# A Glutamate at the Strand's End: Designing a Minibinder for a Nocardioides ATP/GTP-Binding Protein

The most distinctive residue of this site is a glutamate, exposed in a loop just past the end of a strand, where it offers a negative charge to any partner that can answer it. The target is an ATP/GTP-binding protein from Nocardioides, and the sequence shown may be one domain of it. The structures and binding effects described here are all computed; none has been measured.

Target sequence: MWIETGEVGIDPVVLAQRAIASMNLDPIEIGIVPESGANRAGLVGLPVWMWVDQPTDVTFGPITASAAEGTVSVSATANVSSIVWNMGDGTKVTCAGKGTPYADHYGKQPSPTCGHRYAKMSSDQPDGAYQVTATSHWVVAWTGGGQSGTIEFDLTTEPLPIRIGEAQVLTQ

Starting binder, a minibinder of 67 residues: MEEILLEALLKHPGNGDKLSMMVARRKKSAEEFIESFGDKEVVKLDVVEEEDKNGEYYRVFVVYRDK

Modelled complex:
């Protein structure tokens, strides 16, 4: 059994953790339609699209880093294996990849990869909005010191408010 | 950085512990994230306040076990 000092040879797992720390991993940038904003709203029943906006090695991977102490070194490679979208309405949507960025030519089509539909207006929610988060599941494979392993963890975005209304004739 | 190492160490296979993190500009968001683990056994909780060009933000680390 290894001790986490330097007095009795370092546990390779500790070097893997140092390598992970050096990556400075971040939550994704949320891509979503309808967009967030005080004067923006989607409609009940229309497709919502979710995606990783402008992915990078520190928001989605892959990213590789190493750490060493004495004669022991470890290499670690991290990537996002899935993203869980908490839609704020009690629904969680698990997407295996980055999603598909929305573009105008898609019109009202549902997302082919990562989407949702709201069944209710957001008006009864705090501040009149669903609070949407994306949680990246990071998987780090490491090798070194005659060992290998996997370290997993989640990284969640700050909530993004999304307003959902209904199609209306009430302005009369 | 060393806090990330400690959290990752606690999540090492064989412990049953899981690591979940959030980055938030608003203290309320960080607090609500922490509260969302109310149905879990929280083993360790760390909050680190940092700053970038847009102001302060919080990194939250929750180490937990499922009940």
């Amino acid at each position: 059994m290894w001790i986490e000092t330097g007095e009795v040879g370092i546990d390779p797992v500790v070097l893997a953790q140092r390598a992970i720390a050096s990556m400075n991993l971040d939550p994704i940038e949320i891509g979503i339609v309808p967009e967030s904003g005080a004067n923006r709203a989607g409609l009940v029943g229309l497709p919502v699209w979710m995606w990783v906006d402008q992915p990078t090695d520190v928001t989605f991977g892959p990213i590789t880093a190493s750490a060493a102490e004495g004669t022991v070194s470890v290499s670690a490679t991290a990537n996002v294996s899935s993203i869980v979208w908490n839609m704020g309405d009690g629904t969680k949507v698990t997407c295996a990849g980055k999603g598909t960025p929305y573009a105008d030519h898609y019109g009202k089509q549902p997302s082919p990869t990562c989407g949702h539909r709201y069944a209710k207006m957001s008006s009864d929610q705090p501040d009149g909005a669903y609070q949407v988060t994306a949680t990246s599941h990071w998987v780090v494979a490491w090798t070194g010191g005659g060992q290998s392993g996997t370290i997993e963890f989640d990284l969640t975005t700050e909530p993004l408010p999304i307003r959902i209304g209904e199609a209306q004739v009430l302005t009369q | 950085m060393e806090e990330i190492l400690l959290e990752a160490l606690l999540k090492h296979p064989g412990n049953g512990d899981k690591l979940s993190m959030m980055v938030a500009r608003r203290k309320k968001s960080a607090e609500e994230f922490i509260e969302s683990f109310g149905d879990k056994e929280v083993v360790k909780l760390d909050v680190v306040e940092e700053e970038d060009k847009n102001g302060e933000y919080y990194r939250v680390f929750v180490v937990y076990r499922d009940k």

The glutamate is target Glu158. Beside it run the target's edge strand, Ile151 to Thr156, and a helix that includes Val13, Gln17 and Ala21. In the starting model, the binder's first strand pairs with the target strand: binder Leu19 and Met21 pack on target Phe153 and form backbone hydrogen bonds. Binder Arg26 meets Glu158 with a salt bridge, while binder helix 1 lies against the target helix. Each variant below changes the parent sequence, meaning the best design so far.

## Met22 to Ser

The first variant swaps Met22, in binder strand 1, for Ser. It is far less likely to bind, by the model, and the parent sequence stays. Met22 packs on target Thr156; Ser22 instead makes a side-chain hydrogen bond to that residue's backbone. Elsewhere, Ala24 loses its packing on Glu158, and Arg26 loses two hydrogen bonds, to Glu158 and Pro159. The likely reason is size: serine is too short to replace methionine's greasy contact.

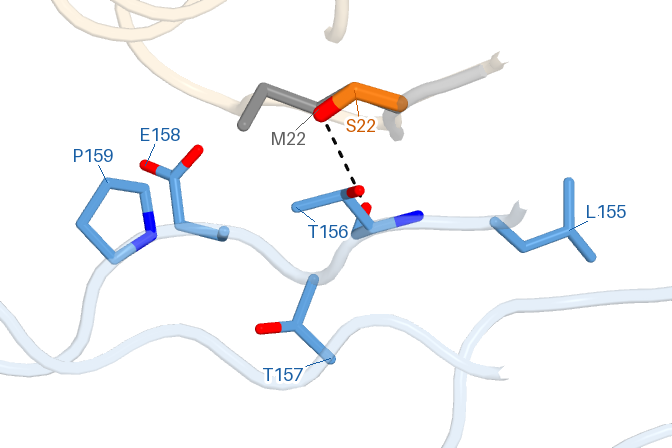
Met22 to Ser, with the old side chain in gray, the new one in orange and target residues, including Thr156 and Glu158, in blue. In every panel, a dashed line is a polar contact in that particular model; the description keeps to bonds found in a majority of the models.

## Leu19 to Asn

Here Leu19, also in strand 1, becomes Asn. Predicted affinity falls sharply, so the swap is dropped. In the parent sequence, Leu19 packs on target Phe153 while its backbone pairs with Asp154. The variant gives no clear placement on the target, so its new contacts cannot be read. Presumably a polar amide is a poor partner for the aromatic ring that leucine covers.

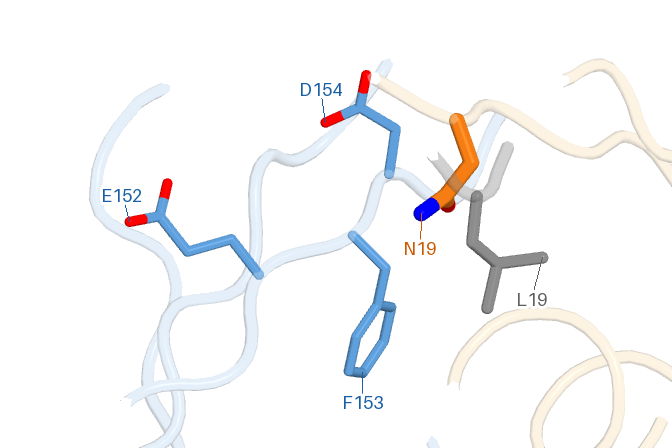
Leu19 to Asn, drawn with target Glu152, Phe153 and Asp154.

## Phe33 to Gln

Phe33 sits in binder helix 2, and this variant makes it Gln. It underperforms the parent sequence in silico by a wide margin and is not kept. The phenylalanine packs on target Thr156; with glutamine, the model cannot settle on a binding arrangement. Losing a large aromatic surface probably costs more than an added polar group returns.

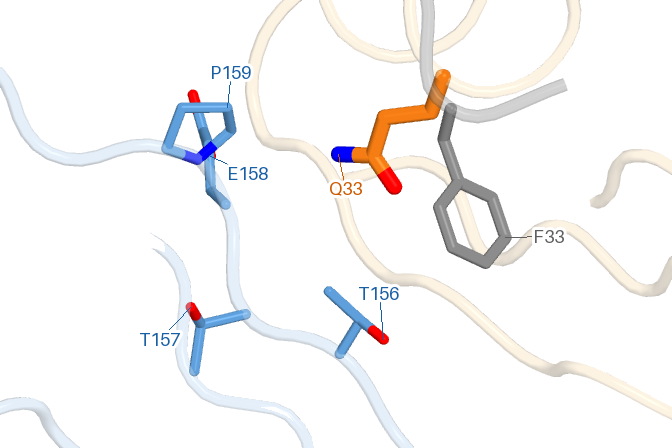
Phe33 to Gln, drawn with target Thr156, Thr157, Glu158 and Pro159.

## Met21 to Phe, Ala24 to Leu, Phe33 to Gln

Three swaps come together: Met21 to Phe and Ala24 to Leu in strand 1, and Phe33 to Gln in helix 2. The variant is far less likely to bind, by the model, and the parent sequence is unchanged. Met21 normally packs on target Phe153 and pairs through its backbone with Asp154 and Thr156, while Ala24 packs on Glu158. No dependable pose emerges for the triple variant. Phe33 to Gln is already very damaging alone, so it may account for much of the fall; the effects of the other two cannot be separated.

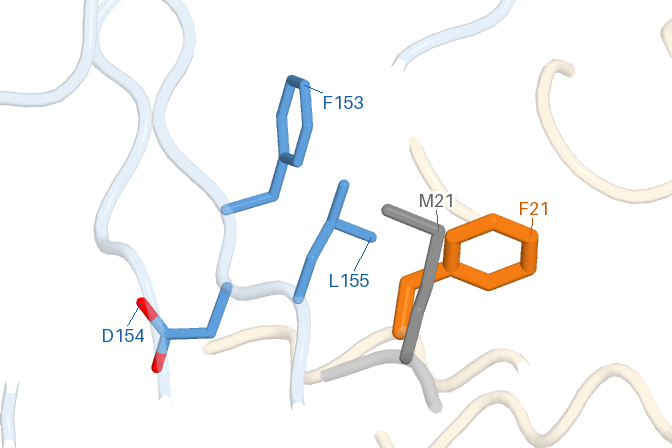
Met21 to Phe, drawn with target Phe153, Asp154 and Leu155.

## Arg26 to Pro

In the loop after strand 1, Arg26 is replaced by Pro. Predicted affinity drops by a large step, and the arginine remains. Arg26 packs on target Glu158, forms a salt bridge and a backbone hydrogen bond with it, and reaches the backbone of Pro159 through its side chain. The proline variant has no reliable placement. Proline carries no charge to answer the glutamate, which plausibly explains much of the loss.

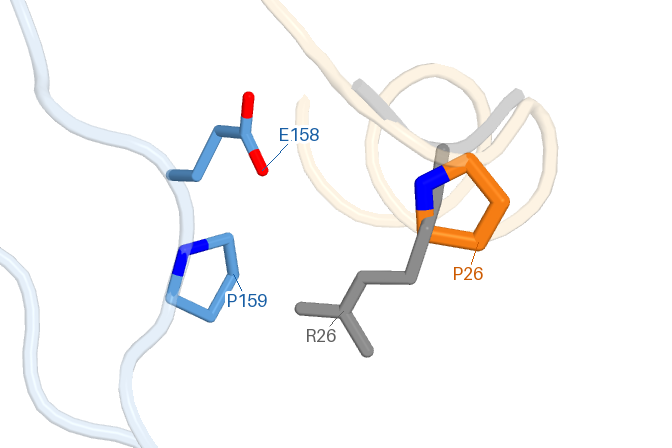
Arg26 to Pro, drawn with target Glu158 and Pro159.

## Ala8 to Gly, Leu9 to Val, Arg59 to Phe

This variant combines Ala8 to Gly and Leu9 to Val in helix 1 with Arg59 to Phe in strand 3. In silico it falls far behind the parent sequence, which is retained. Ala8 has no steady target contact, but Leu9 packs on target Gln17 and Arg59 forms a salt bridge with Asp26. The model finds no convincing pose for the variant. Removing Arg59's charge would forfeit that salt bridge, though the share of each swap remains unknown.

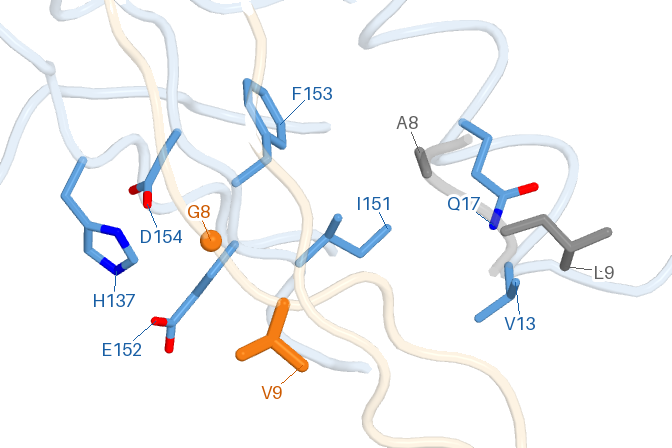
Ala8 to Gly and Leu9 to Val, with the variant laid onto the earlier design's pose near target Gln17 and Phe153.

## Val23 to Asn

Val23, in strand 1, becomes Asn. The model ranks the variant far lower, and valine stays. Val23 packs on target Pro27, whereas Asn23 only grazes Thr156 and Glu158. Met22 and Ser29 gain packing on Pro159, but Ala24 loses its contact with Glu158, and Arg26 loses both its salt bridge and its backbone hydrogen bond there. Asparagine's polarity probably suits the proline surface less well than valine does.

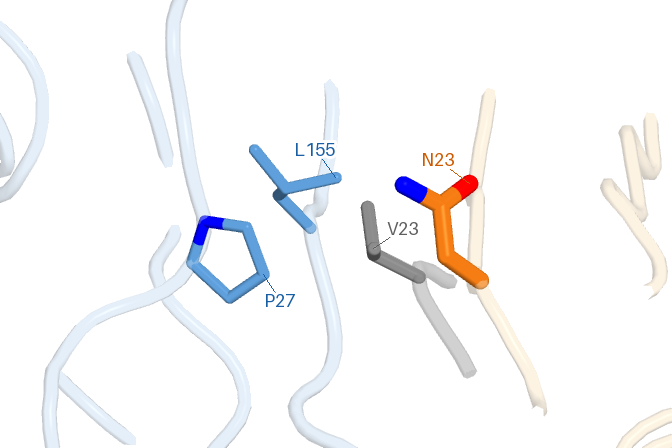
Val23 to Asn, drawn with target Pro27 and Leu155.

## His12 to Ile

Near the end of helix 1, His12 is swapped for Ile. This variant is more likely to bind, by the model, and becomes the new parent sequence. His12 makes no steady contact with the target; Ile12 lightly touches Ile151 and Glu152. A greasy side chain should be more at ease beside Ile151, although such slight contact leaves part of the gain unexplained.

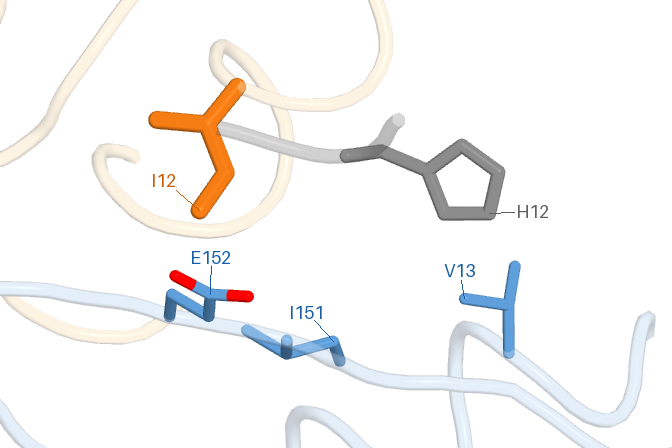
His12 to Ile, drawn with target Val13, Ile151 and Glu152.

## Leu9 to Ala

With Ile12 in place, Leu9 in helix 1 becomes Ala. Predicted affinity falls, plainly but not drastically, and the swap is not carried forward. In the current parent sequence, Leu9 packs on target Gln17, Ile20 and Phe153, and its backbone hydrogen-bonds to Gln17. Ala9 has no steady contact. Leu6 gains packing on Ile20 but loses Arg18, while Glu2 and Leu5 both lose Ala21. Alanine is probably too small to fill leucine's place.

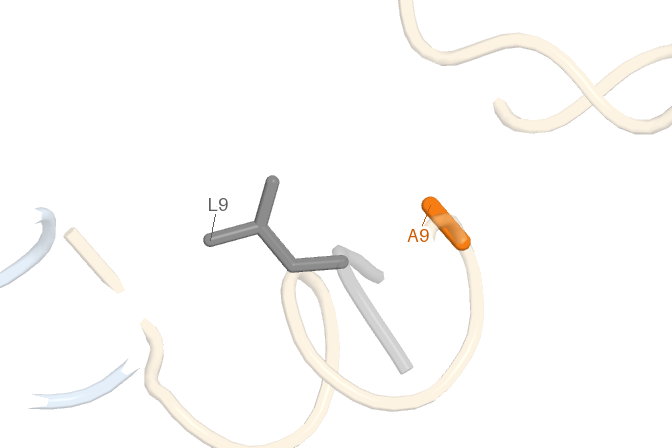
Leu9 to Ala, with the old binder laid onto the new pose and no target residue close enough to be drawn.

## Leu9 to Ser

The same position now receives Ser. The variant underperforms the parent sequence in silico by a large margin, so Leu9 persists. Leucine's packing on target Gln17, Ile20 and Phe153 is again at stake, and this time no trustworthy pose remains to show what replaces it. Serine is small like alanine but also polar, a likely added handicap against Ile20 and Phe153.

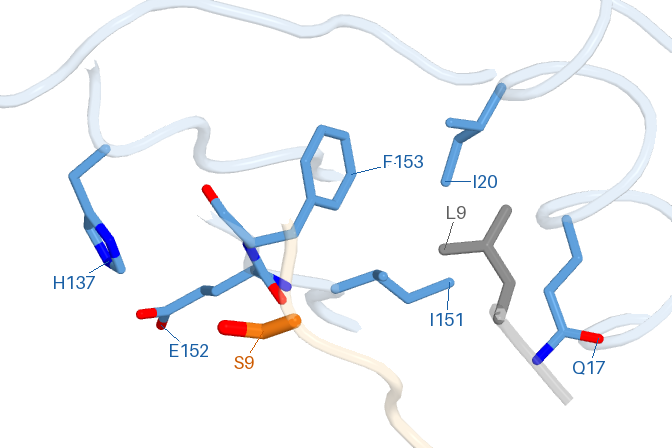
Leu9 to Ser, with the variant laid onto the earlier design's pose near target Gln17, Ile20 and Phe153.

## Leu5 to Tyr, Leu10 to Gln, Ala24 to Ile

Two helix 1 swaps, Leu5 to Tyr and Leu10 to Gln, join Ala24 to Ile in strand 1. Predicted affinity falls steeply, and none is adopted. Leu5 packs on target Ala21, Leu10 on Gln17 and Ala24 on Glu158. The variant's own contacts cannot be assigned with confidence. Tyrosine and isoleucine are both bulkier than what they replace, so crowding is possible, but the trial does not show which swap does the harm.

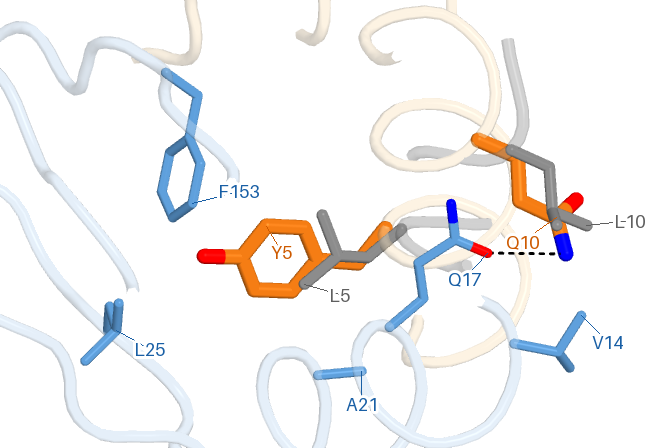
Leu5 to Tyr and Leu10 to Gln, drawn with target Gln17, Ala21 and Phe153.

## Pro13 to Glu

Pro13, in the loop after helix 1, becomes Glu. The variant outperforms the parent sequence in silico and replaces it. Pro13 only brushes target Gln17, while Glu13 packs on target Val13. The carbon portion of glutamate's longer side chain may supply that packing; no contact is seen that would explain a benefit from its charge.

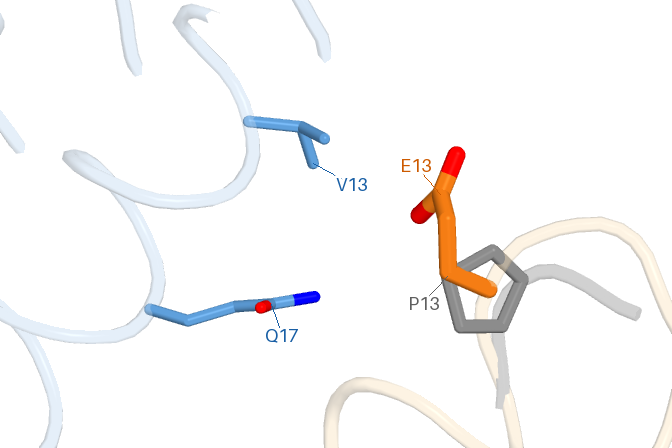
Pro13 to Glu, drawn with target Val13 and Gln17.

## Ala24 to Phe, Arg26 to Asn, Asn54 to Asp

This variant joins Ala24 to Phe in strand 1, Arg26 to Asn in the following loop, and Asn54 to Asp in another loop. It is far less likely to bind, by the model, and the parent sequence holds. Ala24 and Arg26 both pack on target Glu158, with Arg26 adding its salt bridge and hydrogen bonds; Asn54 has no steady contact. No clear pose survives. Asparagine cannot supply arginine's charge, a probable contributor, but the three effects remain entangled.

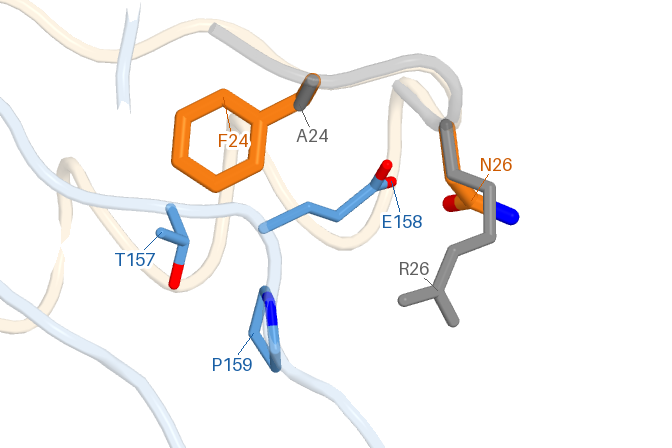
Arg26 to Asn and Ala24 to Phe, with the variant laid onto the earlier design's pose near target Glu158 and Pro159.

## Glu2 to Lys, Leu10 to Gln, Glu56 to Ile

Glu2 to Lys and Leu10 to Gln, both in helix 1, are combined with Glu56 to Ile in strand 3. Predicted affinity rises, and all three swaps enter the parent sequence. Glu2 barely reaches target Ala21, whereas Lys2 packs on it. Leu10's packing on Gln17 weakens to a light touch as Gln10, and position 56 has no steady contact before or after. Lysine's longer carbon chain may help cover Ala21, but the gain belongs to the set.

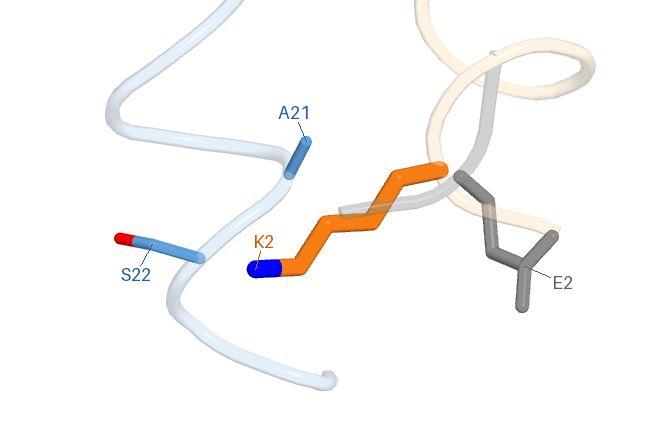
Glu2 to Lys, drawn with target Ala21 and Ser22.

## Leu9 to Gly

Leu9 is tested once more, this time as Gly. The model places the variant far below the parent sequence, and leucine stays. Its packing on target Gln17, Ile20 and Phe153 has no visible substitute, since the variant lacks a clear pose. Glycine has no side chain to fill the space and tends to loosen helices; either could contribute.

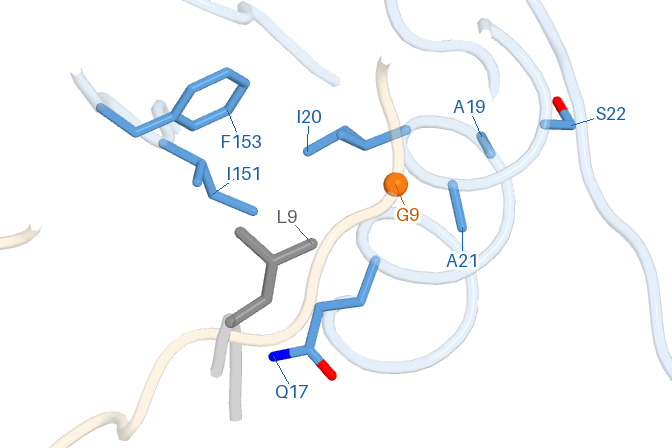
Leu9 to Gly, with the variant laid onto the earlier design's pose near target Gln17, Ile20 and Phe153.

## Ala24 to Gly

Finally, Ala24 in strand 1 becomes Gly. Predicted affinity is essentially unchanged, and the parent sequence is kept. Ala24 packs on target Glu158; Gly24 merely skims it. The methyl group removed is small, and its contact seems to matter little by itself.

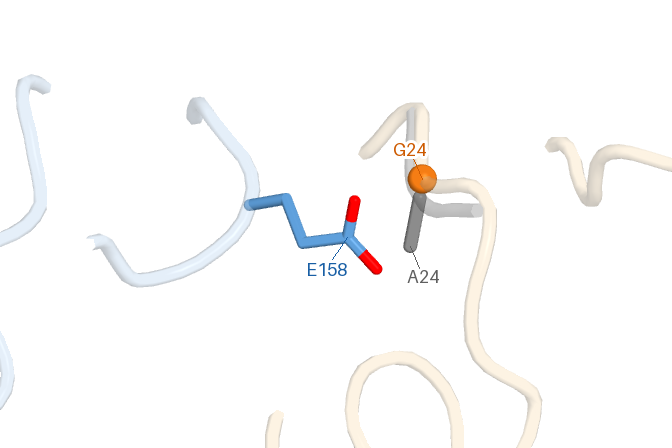
Ala24 to Gly, drawn with target Glu158.

## The best design

The best design overall is the parent sequence carrying Lys2, Gln10, Ile12, Glu13 and Ile56. The model expects it to bind far better than the starting binder, with a confidently predicted interface.

Final binder: MKEILLEALQKIEGNGDKLSMMVARRKKSAEEFIESFGDKEVVKLDVVEEEDKNGIYYRVFVVYRDK

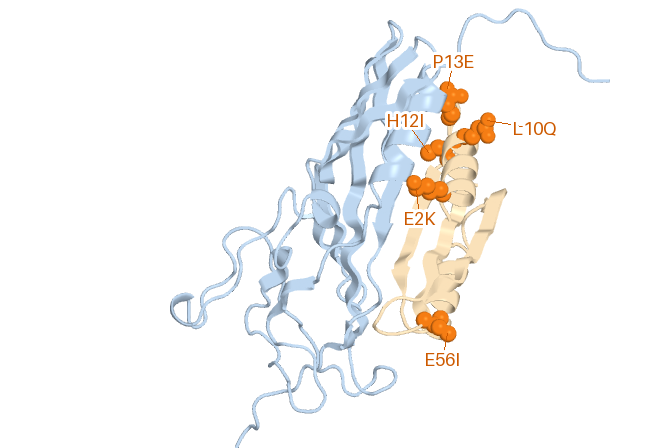
The whole final complex, with the target in pale blue, the binder in pale orange and the side chains that differ from the start as orange spheres.

## What this target wants from a binder

The predictions favor a greasy strand laid along the target's edge strand. Leu19 belongs over target Phe153, Met22 over Thr156 and Val23 over Pro27; the polar replacement tried at each is heavily penalized. Phe33 should likewise stay large and aromatic against Thr156, since glutamine fails there even alone.

At target Glu158, the predictions favor a positively charged arginine at binder position 26. Proline fails there alone, and asparagine fails in company. Next to it, position 24 tolerates alanine or glycine, while larger residues appear only in failing combinations, so their own effect is unsettled. Arg59 pairs with target Asp26 and is worth keeping, though its loss is never tested alone.

On helix 1, position 9 wants leucine: alanine is worse, serine and glycine much worse, and valine is tried only in a failing group. The helix's edges leave more room for change. Isoleucine at 12 and glutamate at 13 each help in the model, and lysine at 2 arrives within a helpful set. Glutamine at 10 appears in both a failing and a favorable combination, so it is acceptable in the final setting rather than proven useful. What to avoid, above all, is trading the central greasy contacts for small or polar side chains, or leaving Glu158 without its opposite charge.